# Antibody substitutions at a charged surface of a PTS EIIB domain

The site on this bacterial PTS EIIB type-2 domain-containing protein posed a problem of mixed chemistry. Its loops and helices placed acidic side chains beside lysines and exposed nonpolar groups, so a binder had to accommodate both charges while replacing water on an uneven surface.

Target sequence: MKKLMIMCGSGVATSTVVMGKVKQWLADEGLESQVKLYQSKVAEEVNHIDDYDIVVSTTLVPDNIKDKVINGVPLLTGMGSDQVFEEIKKEIEA

Starting antibody Fv: VH: QVQLVQSGAEVKKPGASVKVSCKASGYISASYTFNWVRQAPGQGLEWMGWIFPAEGLTDYAQKVQGRVTMTADTSTSTAYMDLRSLRSDDTAVYYCARKVTTSGGSSYYVWGQGTTVTVSS VL: DIVMTQTPLSLSVTPGQPASISCKSSQSLKRSRRDKFLYWYLQKPGQPPQLLIYEISNRASGVPDRFSGSGSGTDFTLKISRVEAEDVGIYYCMQKRSGRLTFGQGTKVEIK

The predicted pose of the binder on its target:
């Protein structure tokens, strides 16, 4: 069971939208049983990033964790969503 | 291309505070952070913490938690490290460091020249 | 916190002879598909630390090819194939696998 964290900035609404899209994608791919989803803010999680297997952010993250975080902004805009999901899938199967 | 210039040496008495500055020049991304590392005379390198100026987020090493405050002024690209309730074992050279990412995606840290802080009665 | 342990802490080398420095981490420095979180710095007398090796095995600009880094997981090595007088100083490994940077204790390299 992989732990997947969806982070946002101070506004929670964007990570909720992305959370819903990720939940739907997991269902569509038959991956729901392999992943436990979490949602939080960057400010709350920046010092706990290593507690999670896969981390997606809908906002700017500090550069000292940037290479550990998948850019989830395309899931909000709808442009480039497939690439984000492909990255998530690779991390699930790692 | 990125350069970090720190404030000058400080001499302080026990119980006082010191505030060291670190000004970045060159290209600065919105994701930049500043790390602070110190080195006591004849000792190794000790990470003190970092600040993410864009959001004001910090993380401090446990040894200095409660005595240190890291801040930044984004308009001047300057980070500050304020260490309070100084003790003689806070005598050290204090470095700031920040990450640089190459066009190939590799990264490494660039260091300031260091600021000597001497705490003596 | 990830503890970095260097051995030896001091090394006295005849010029032209090889040197090897071990760095071991208390936890794996791998994260998922990524594993290049180990760095080597050289601190020459009276100077700030300078980057020597980044991401386990890549030499920084201007670093001679007599320096090489290797390793994975918890075990890492810096090798100097032929030590020269200019290589004197203290060598540190550093990890950035966590959000906190931690350093080995340092290895002082001297010429006999």
């Amino acid at each position: 069971m992989k732990k997947l964290m969806i982070m946002c900035g101070s506004g929670v609404a964007t990570s909720t939208v992305v959370m819903g899209k990720v939940k739907q994608w997991l269902a569509d791919e038959g991956l729901e049983s392999q992943v436990k989803l979490y949602q939080s803010k960057v400010a709350e999680e920046v010092n706990h990033i290593d507690d999670y297997d896969i981390v997606v952010s809908t906002t700017l993250v500090p550069d000292n964790i940037k290479d550990k975080v998948i850019n989830g902004v395309p899931l909000l805009t709808g442009m480039g969503s497939d690439q984000v999901f492909e990255e998530i899938k690779k991390e699930i199967e790692a | 291309q990125v350069q970090l210039v720190q404030s000058g040496a400080e001499v302080k008495k026990p119980g006082a505070s010191v505030k060291v500055s670190c000004k970045a020049s060159g290209y600065i991304s919105a994701s930049y952070t500043f790390n602070w590392v110190r080195q006591a005379p004849g000792q190794g390198l000790e990470w003190m913490g970092w600040i993410f100026p864009a959001e004001g987020l910090t993380d401090y090493a446990q040894k200095v938690q409660g005595r240190v405050t890291m801040t930044a002024d984004t308009s001047t690209s300057t980070a500050y490290m304020d260490l309070r309730s100084l003790r003689s074992d806070d005598t050290a050279v204090y470095y700031c460091a920040r990450k640089v990412t190459t066009s190939g995606g590799s990264s490494y840290y660039v260091w300031g020249q260091g600021t000597t802080v001497t705490v003596s009665s | 916190d990830i503890v970095m342990t260097q051995t030896p802490l001091s090394l006295s080398v005849t010029p032209g002879q090889p040197a090897s420095i071990s760095c071991k981490s208390s936890q794996s420095l791998k994260r998922s598909r990524r594993d290049k979180f180990l760095y080597w710095y050289l601190q020459k007398p009276g100077q700030p630390p300078q980057l020597l090796i980044y991401e386990i095995s890549n030499r920084a600009s201007g670093v001679p090819d007599r320096f090489s880094g290797s390793g994975s997981g918890t075990d890492f090595t810096l090798k100097i194939s032929r030590v020269e007088a200019e290589d004197v100083g203290i060598y540190y490994c550093m990890q950035k696998r966590s959000g906190r940077l931690t350093f080995g204790q340092g290895t002082k390299v001297e010429i006999k």

All structures were computed, and every effect on binding was a judgment drawn from a model's assessment of the interface, not a measurement. Antibody residues carry the prefix H: (heavy) or L: (light), and target residues have none. Numbering is sequential along each chain. Each mutant was compared with its parent, the best design up to that point.

## 1. H:S31R

H:S31R, in CDR-H1, gave a predicted loss of binding and was dropped. The serine had lain against D63 and hydrogen-bonded to K66 and the backbones of V61 and D63. Arginine could not be placed reliably, so crowding of this loop was only a possible explanation.

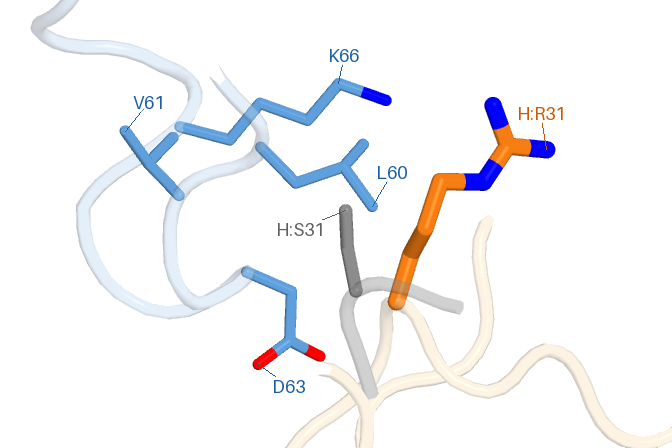
H:S31R is shown with L60, V61, D63 and K66, with the old side chain gray, the new one orange and target residues blue. Here and below, any dashes link polar atoms that lie close in one sampled model; the text follows the consensus of the predictions, so the two can differ.

## 2. L:R33S

Predicted binding was essentially unchanged by L:R33S in CDR-L1, and the parent was kept. Arginine had formed salt bridges with E87 and E91 and rested against K90 and A94. Serine hydrogen-bonded to E91 through both side chain and backbone, which may have offset those losses.

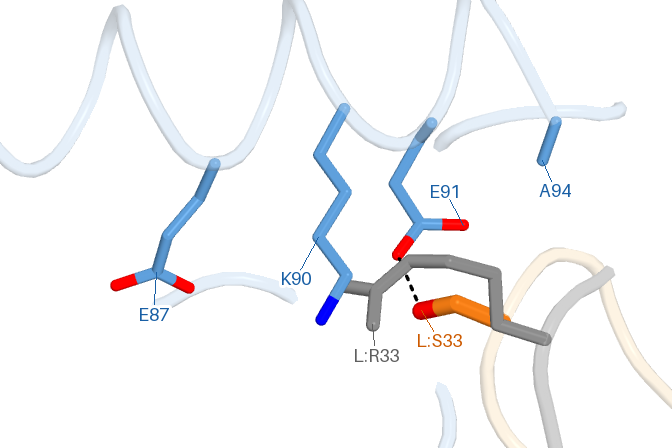
L:R33S is shown with target residues E87, K90, E91 and A94.

## 3. H:F52M

The CDR-H2 mutant H:F52M was predicted to bind more weakly and was set aside. Phenylalanine had covered the nonpolar loop segment L60, V61 and P62, whereas the methionine's position was uncertain. A flexible chain was probably a poor replacement for a rigid aromatic face.

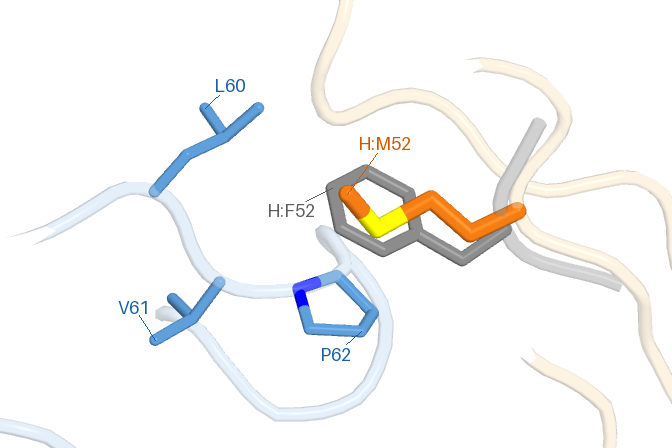
H:F52M appears beside target residues L60, V61 and P62.

## 4. H:D59K/L:R33H

Combining H:D59K in CDR-H2 with L:R33H left expected affinity about level, so neither was retained. Lysine lay against N47 as aspartate had. Histidine kept contact with K90 but traded the arginine's salt bridges for a hydrogen bond to E91. Elsewhere, new hydrogen bonds from H:T33 and H:N35 to N64 may have balanced the loss of one between L:S98 and K68.

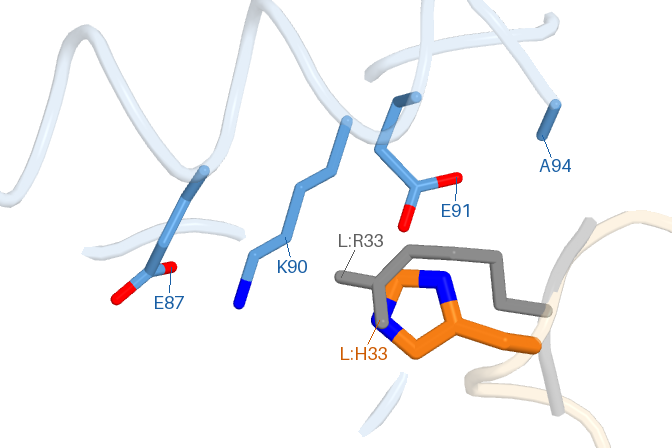
L:R33H is drawn with target residues E87, K90, E91 and A94.

## 5. H:F52W

H:F52W produced a large predicted gain, and this mutant became the parent. Tryptophan preserved the contacts with L60, V61 and P62 and also reached the helical residue V42, while H:S31 settled against P62. The broader indole ring probably buried more nonpolar surface by spanning loop and helix.

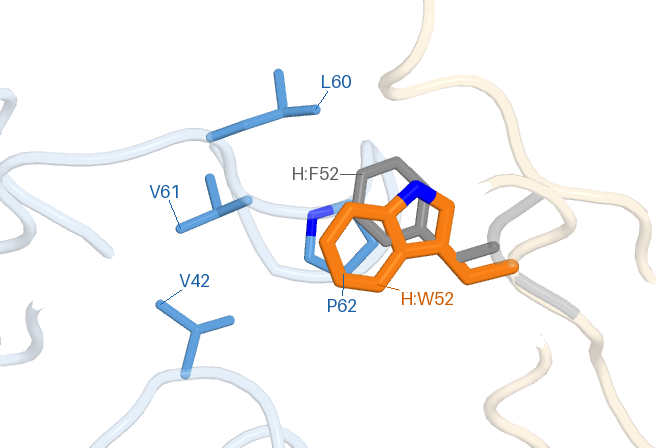
H:F52W is shown with target residues V42, L60, V61 and P62.

## 6. H:D59N

H:D59N was expected to reduce affinity and was not kept. Asparagine maintained the aspartate's contact with N47 and added a hydrogen bond to it. These contacts did not explain the result.

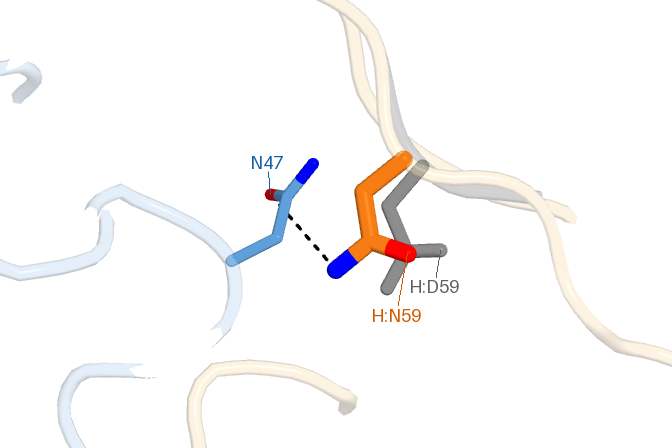
H:D59N appears next to target residue N47.

## 7. L:K96D

In CDR-L3, L:K96D was predicted to boost binding and was carried forward. A salt bridge with D67 gave way to a close pairing of negative charges, normally a penalty, while the backbone hydrogen bond to K68 persisted. However, H:K99 shifted from D63 to N64, and H:S107 gained a hydrogen bond to D67. The benefit may therefore have come indirectly, through CDR-H3.

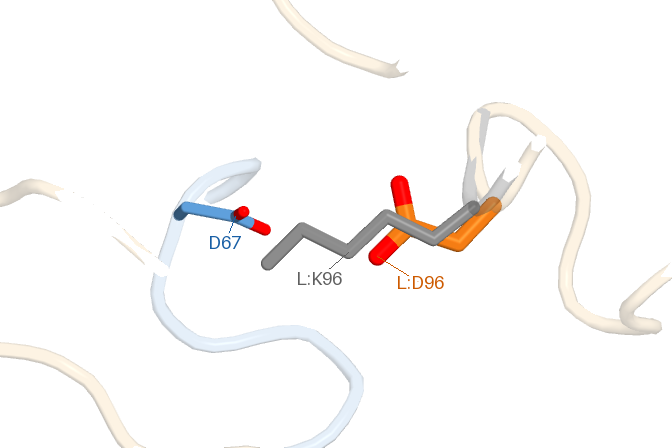
L:K96D is drawn with target residue D67.

## 8. H:D59S/L:R33D

The double mutant H:D59S/L:R33D was predicted to bind much more weakly and was discarded. Serine hydrogen-bonded to N47, which H:D59 had simply touched. L:D33 formed a salt bridge with K90 but put negative charge beside E91, the arginine's former partner. H:T33 and H:K99 also lost hydrogen bonds to N64. Repulsion at E91 was a plausible contributor, although neither substitution was tested alone.

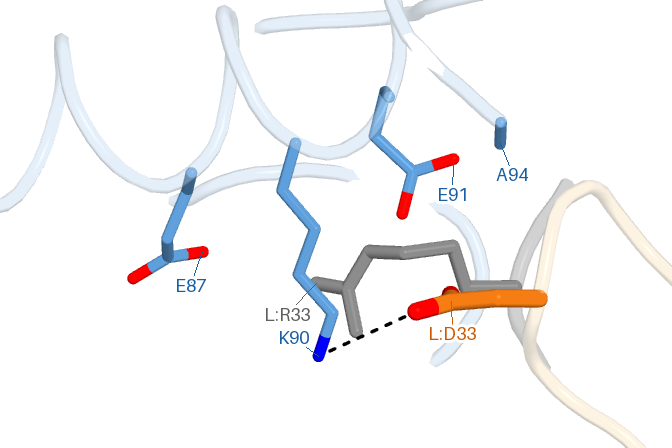
L:R33D is shown among target residues E87, K90, E91 and A94.

## 9. L:R31N

A large predicted loss followed L:R31N in CDR-L1, leaving the parent in place. Arginine had paired with D50, hydrogen-bonded to the I49 and Y52 backbones and lain along K68. Asparagine only grazed K68, and L:R33 moved from K90 and A94 toward K68 and I70. The short amide probably lacked the reach to engage this recess of the interface.

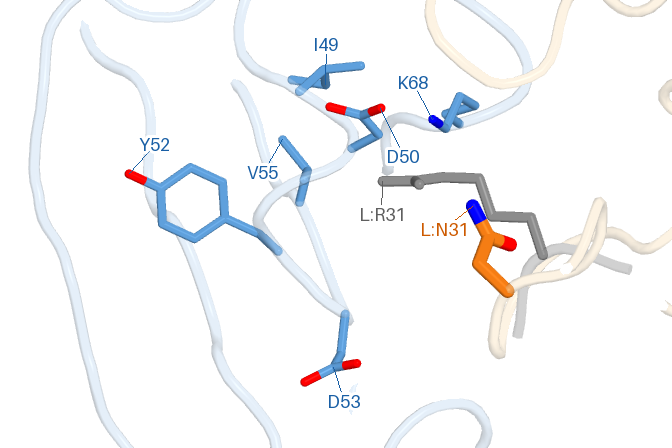
L:R31N appears with target residues including I49, D50, Y52 and K68.

## 10. L:S32G/L:R33T

Together, the CDR-L1 substitutions L:S32G/L:R33T were expected to enhance affinity, and both entered the parent. Glycine gave up the serine's hydrogen bond to E91. Threonine lost the arginine's E91 salt bridge and its contacts with K90 and A94, but sat against E91 with side-chain and backbone hydrogen bonds. L:R34 gained contact with K68. The loop may have fitted more closely, though neither substitution could be credited separately.

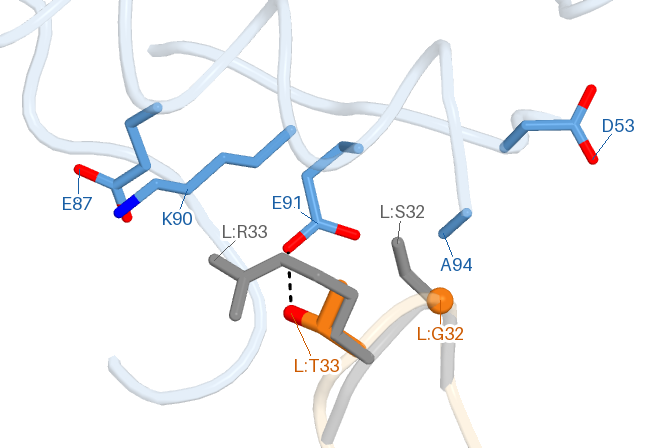
L:S32G/L:R33T is shown with target residues D53, E87, K90, E91 and A94.

## 11. L:F37D

L:F37D, also in CDR-L1, was predicted to diminish binding sharply and was rejected. Phenylalanine had rested against K68. Aspartate formed a salt bridge with that lysine but lay close to D67, and heavy-chain contacts with N47, D63 and N64 were lost. Repulsion and the missing ring probably outweighed the new ion pair.

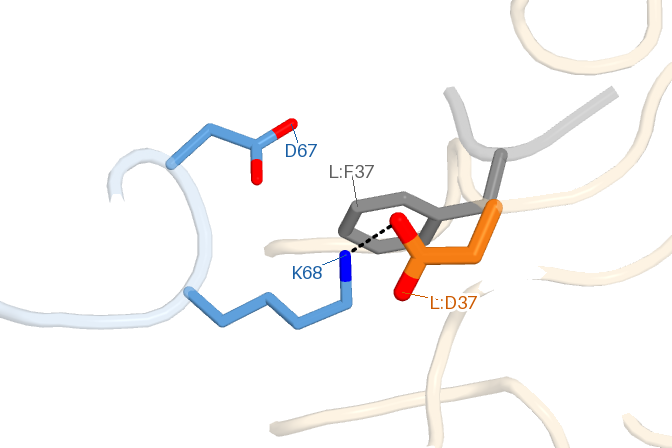
L:F37D is drawn beside target residues D67 and K68.

## 12. H:W52I

H:W52I was expected to hurt binding, so tryptophan stayed. In this parent the indole touched V42 and P62, whereas isoleucine reached only P62. Hydrogen bonds from H:N35 to N64 and from H:W50 to N47 also disappeared. The smaller, branched side chain apparently could not span the patch.

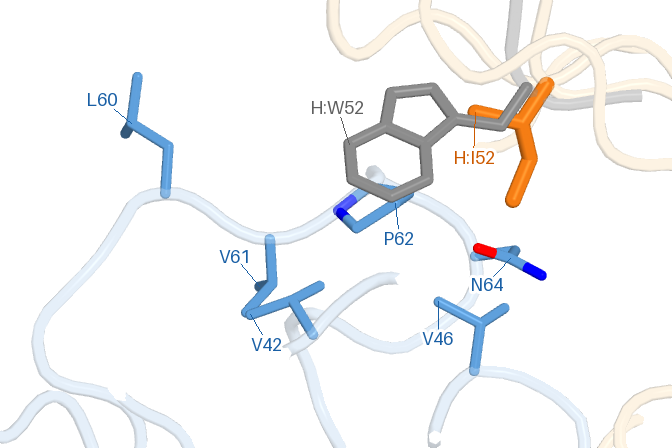
H:W52I appears with target residues including V42, V46, P62 and N64.

## 13. H:S31F/H:T33E

The CDR-H1 pair H:S31F/H:T33E brought a large predicted loss and was not adopted. Phenylalanine kept the L60 contact and added K66 but lacked the serine's side-chain hydrogen bond to D63. Glutamate still engaged N64, yet lost the threonine's contact with P62 and approached the acidic D63. H:N35, H:K99 and H:S107 lost hydrogen bonds to the same loop. Bulk, repulsion or both could have been responsible.

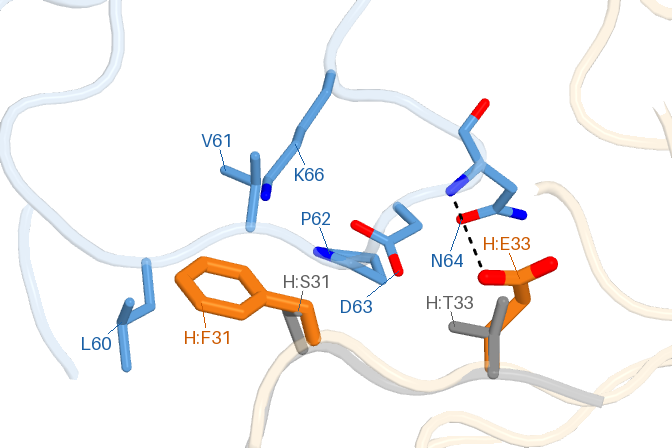
H:S31F/H:T33E is shown with target residues L60 through N64 and K66.

## 14. L:R31Q

With L:R31Q, predicted affinity was comparable to that of the parent, which was retained. Glutamine lost the arginine's contacts with I49, D50 and Y52, but stayed against K68 and hydrogen-bonded to its backbone. The L:G99 backbone also engaged D50. Positive charge thus seemed dispensable here. Its extra methylene may explain why glutamine fared better than asparagine, although their parents differed.

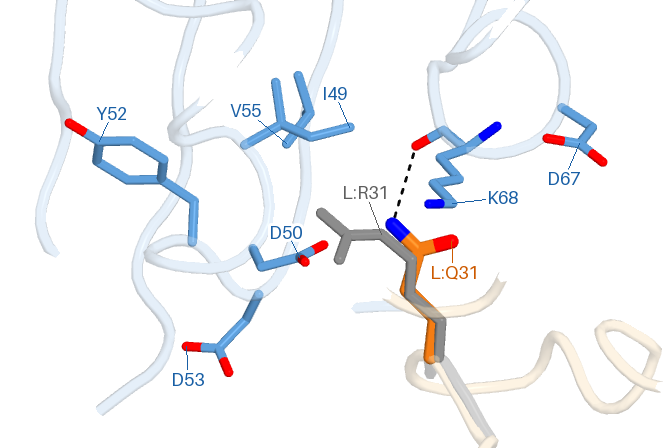
L:R31Q is drawn with target residues including I49, D50, Y52 and K68.

## 15. L:A60F

L:A60F in CDR-L2 made no appreciable difference to predicted binding and was left out. Neither side chain made persistent contact with the target, consistent with a position outside the interface.

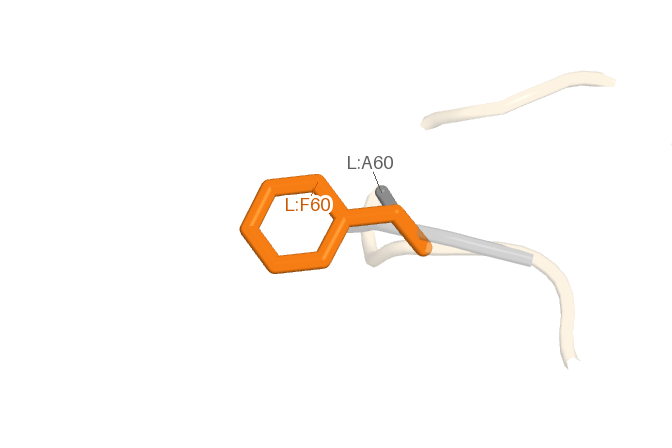
L:A60F is shown with no target residue near enough to draw.

## 16. H:W52M/L:Y39R

Pairing H:W52M with L:Y39R in CDR-L1 was expected to reduce affinity greatly, and the parent stood. Methionine touched L60, V61 and P62 but missed V42, which tryptophan had reached. L:R39, like the tyrosine, only brushed D67. Despite some new contacts elsewhere, H:W50 lost its hydrogen bond to N47 and H:R98 its salt bridge with D63. This mutant alone could not separate the two substitutions.

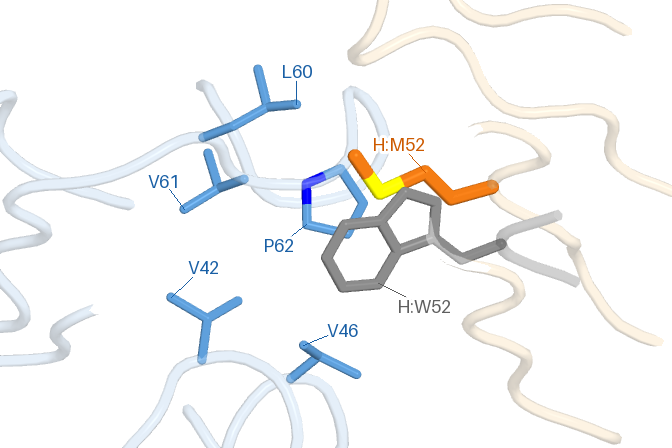
H:W52M appears with target residues V42, V46, L60, V61 and P62.

## 17. L:Y39R

On its own, L:Y39R was predicted to be roughly neutral and was not carried forward. Contact with D67 remained marginal, L:R34 gained a hydrogen bond to the K68 backbone, and L:E55 no longer lay close to D67. This pointed to H:W52M as the likely main cause of the preceding loss.

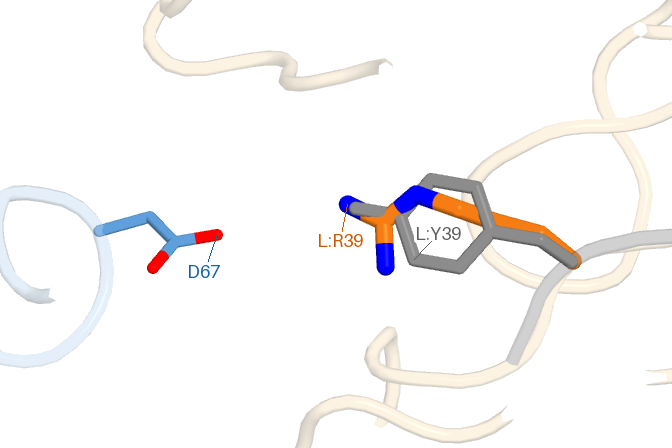
L:Y39R is shown near target residue D67.

## The best design and what the target favored

The best design combined H:F52W/L:S32G/L:R33T/L:K96D. It was predicted to bind far more tightly than the start, through a confidently modelled interface.

Final sequence: VH: QVQLVQSGAEVKKPGASVKVSCKASGYISASYTFNWVRQAPGQGLEWMGWIWPAEGLTDYAQKVQGRVTMTADTSTSTAYMDLRSLRSDDTAVYYCARKVTTSGGSSYYVWGQGTTVTVSS VL: DIVMTQTPLSLSVTPGQPASISCKSSQSLKRGTRDKFLYWYLQKPGQPPQLLIYEISNRASGVPDRFSGSGSGTDFTLKISRVEAEDVGIYYCMQDRSGRLTFGQGTKVEIK

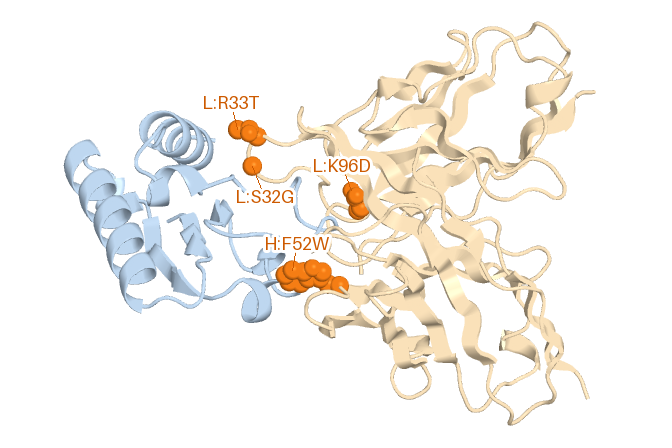
The final complex is shown with the target pale blue, the binder pale orange and side chains that differ from the start as orange spheres.

The predictions favored a broad aromatic side chain at heavy position 52, against V42 and P62: tryptophan ranked above phenylalanine, methionine and isoleucine. Nearby, H:W50 covered V46, P62 and N64. The small hydroxyl-bearing residues H:S31 and H:T33 suited D63 and N64, and replacing them jointly with bulky and acidic groups was strongly disfavored. H:R98 and H:K99 supplied salt bridges to D63 and D67, though neither was varied. Beside N47, H:D59 was preferred to asparagine.

On the light chain, the predictions favored the L:F37 ring against K68, a long polar side chain at position 31 (arginine or glutamine rather than asparagine), and the compact L:G32/L:T33 pair at E91. They generally argued against new carboxylates beside D63, D67 or E91, although only L:F37D showed that penalty in isolation. L:D96 was the exception, possibly because neighboring contacts rearranged. Overall, they favored covering the nonpolar patch and preserving the hydrogen bonds to the target's loops over simply adding salt bridges.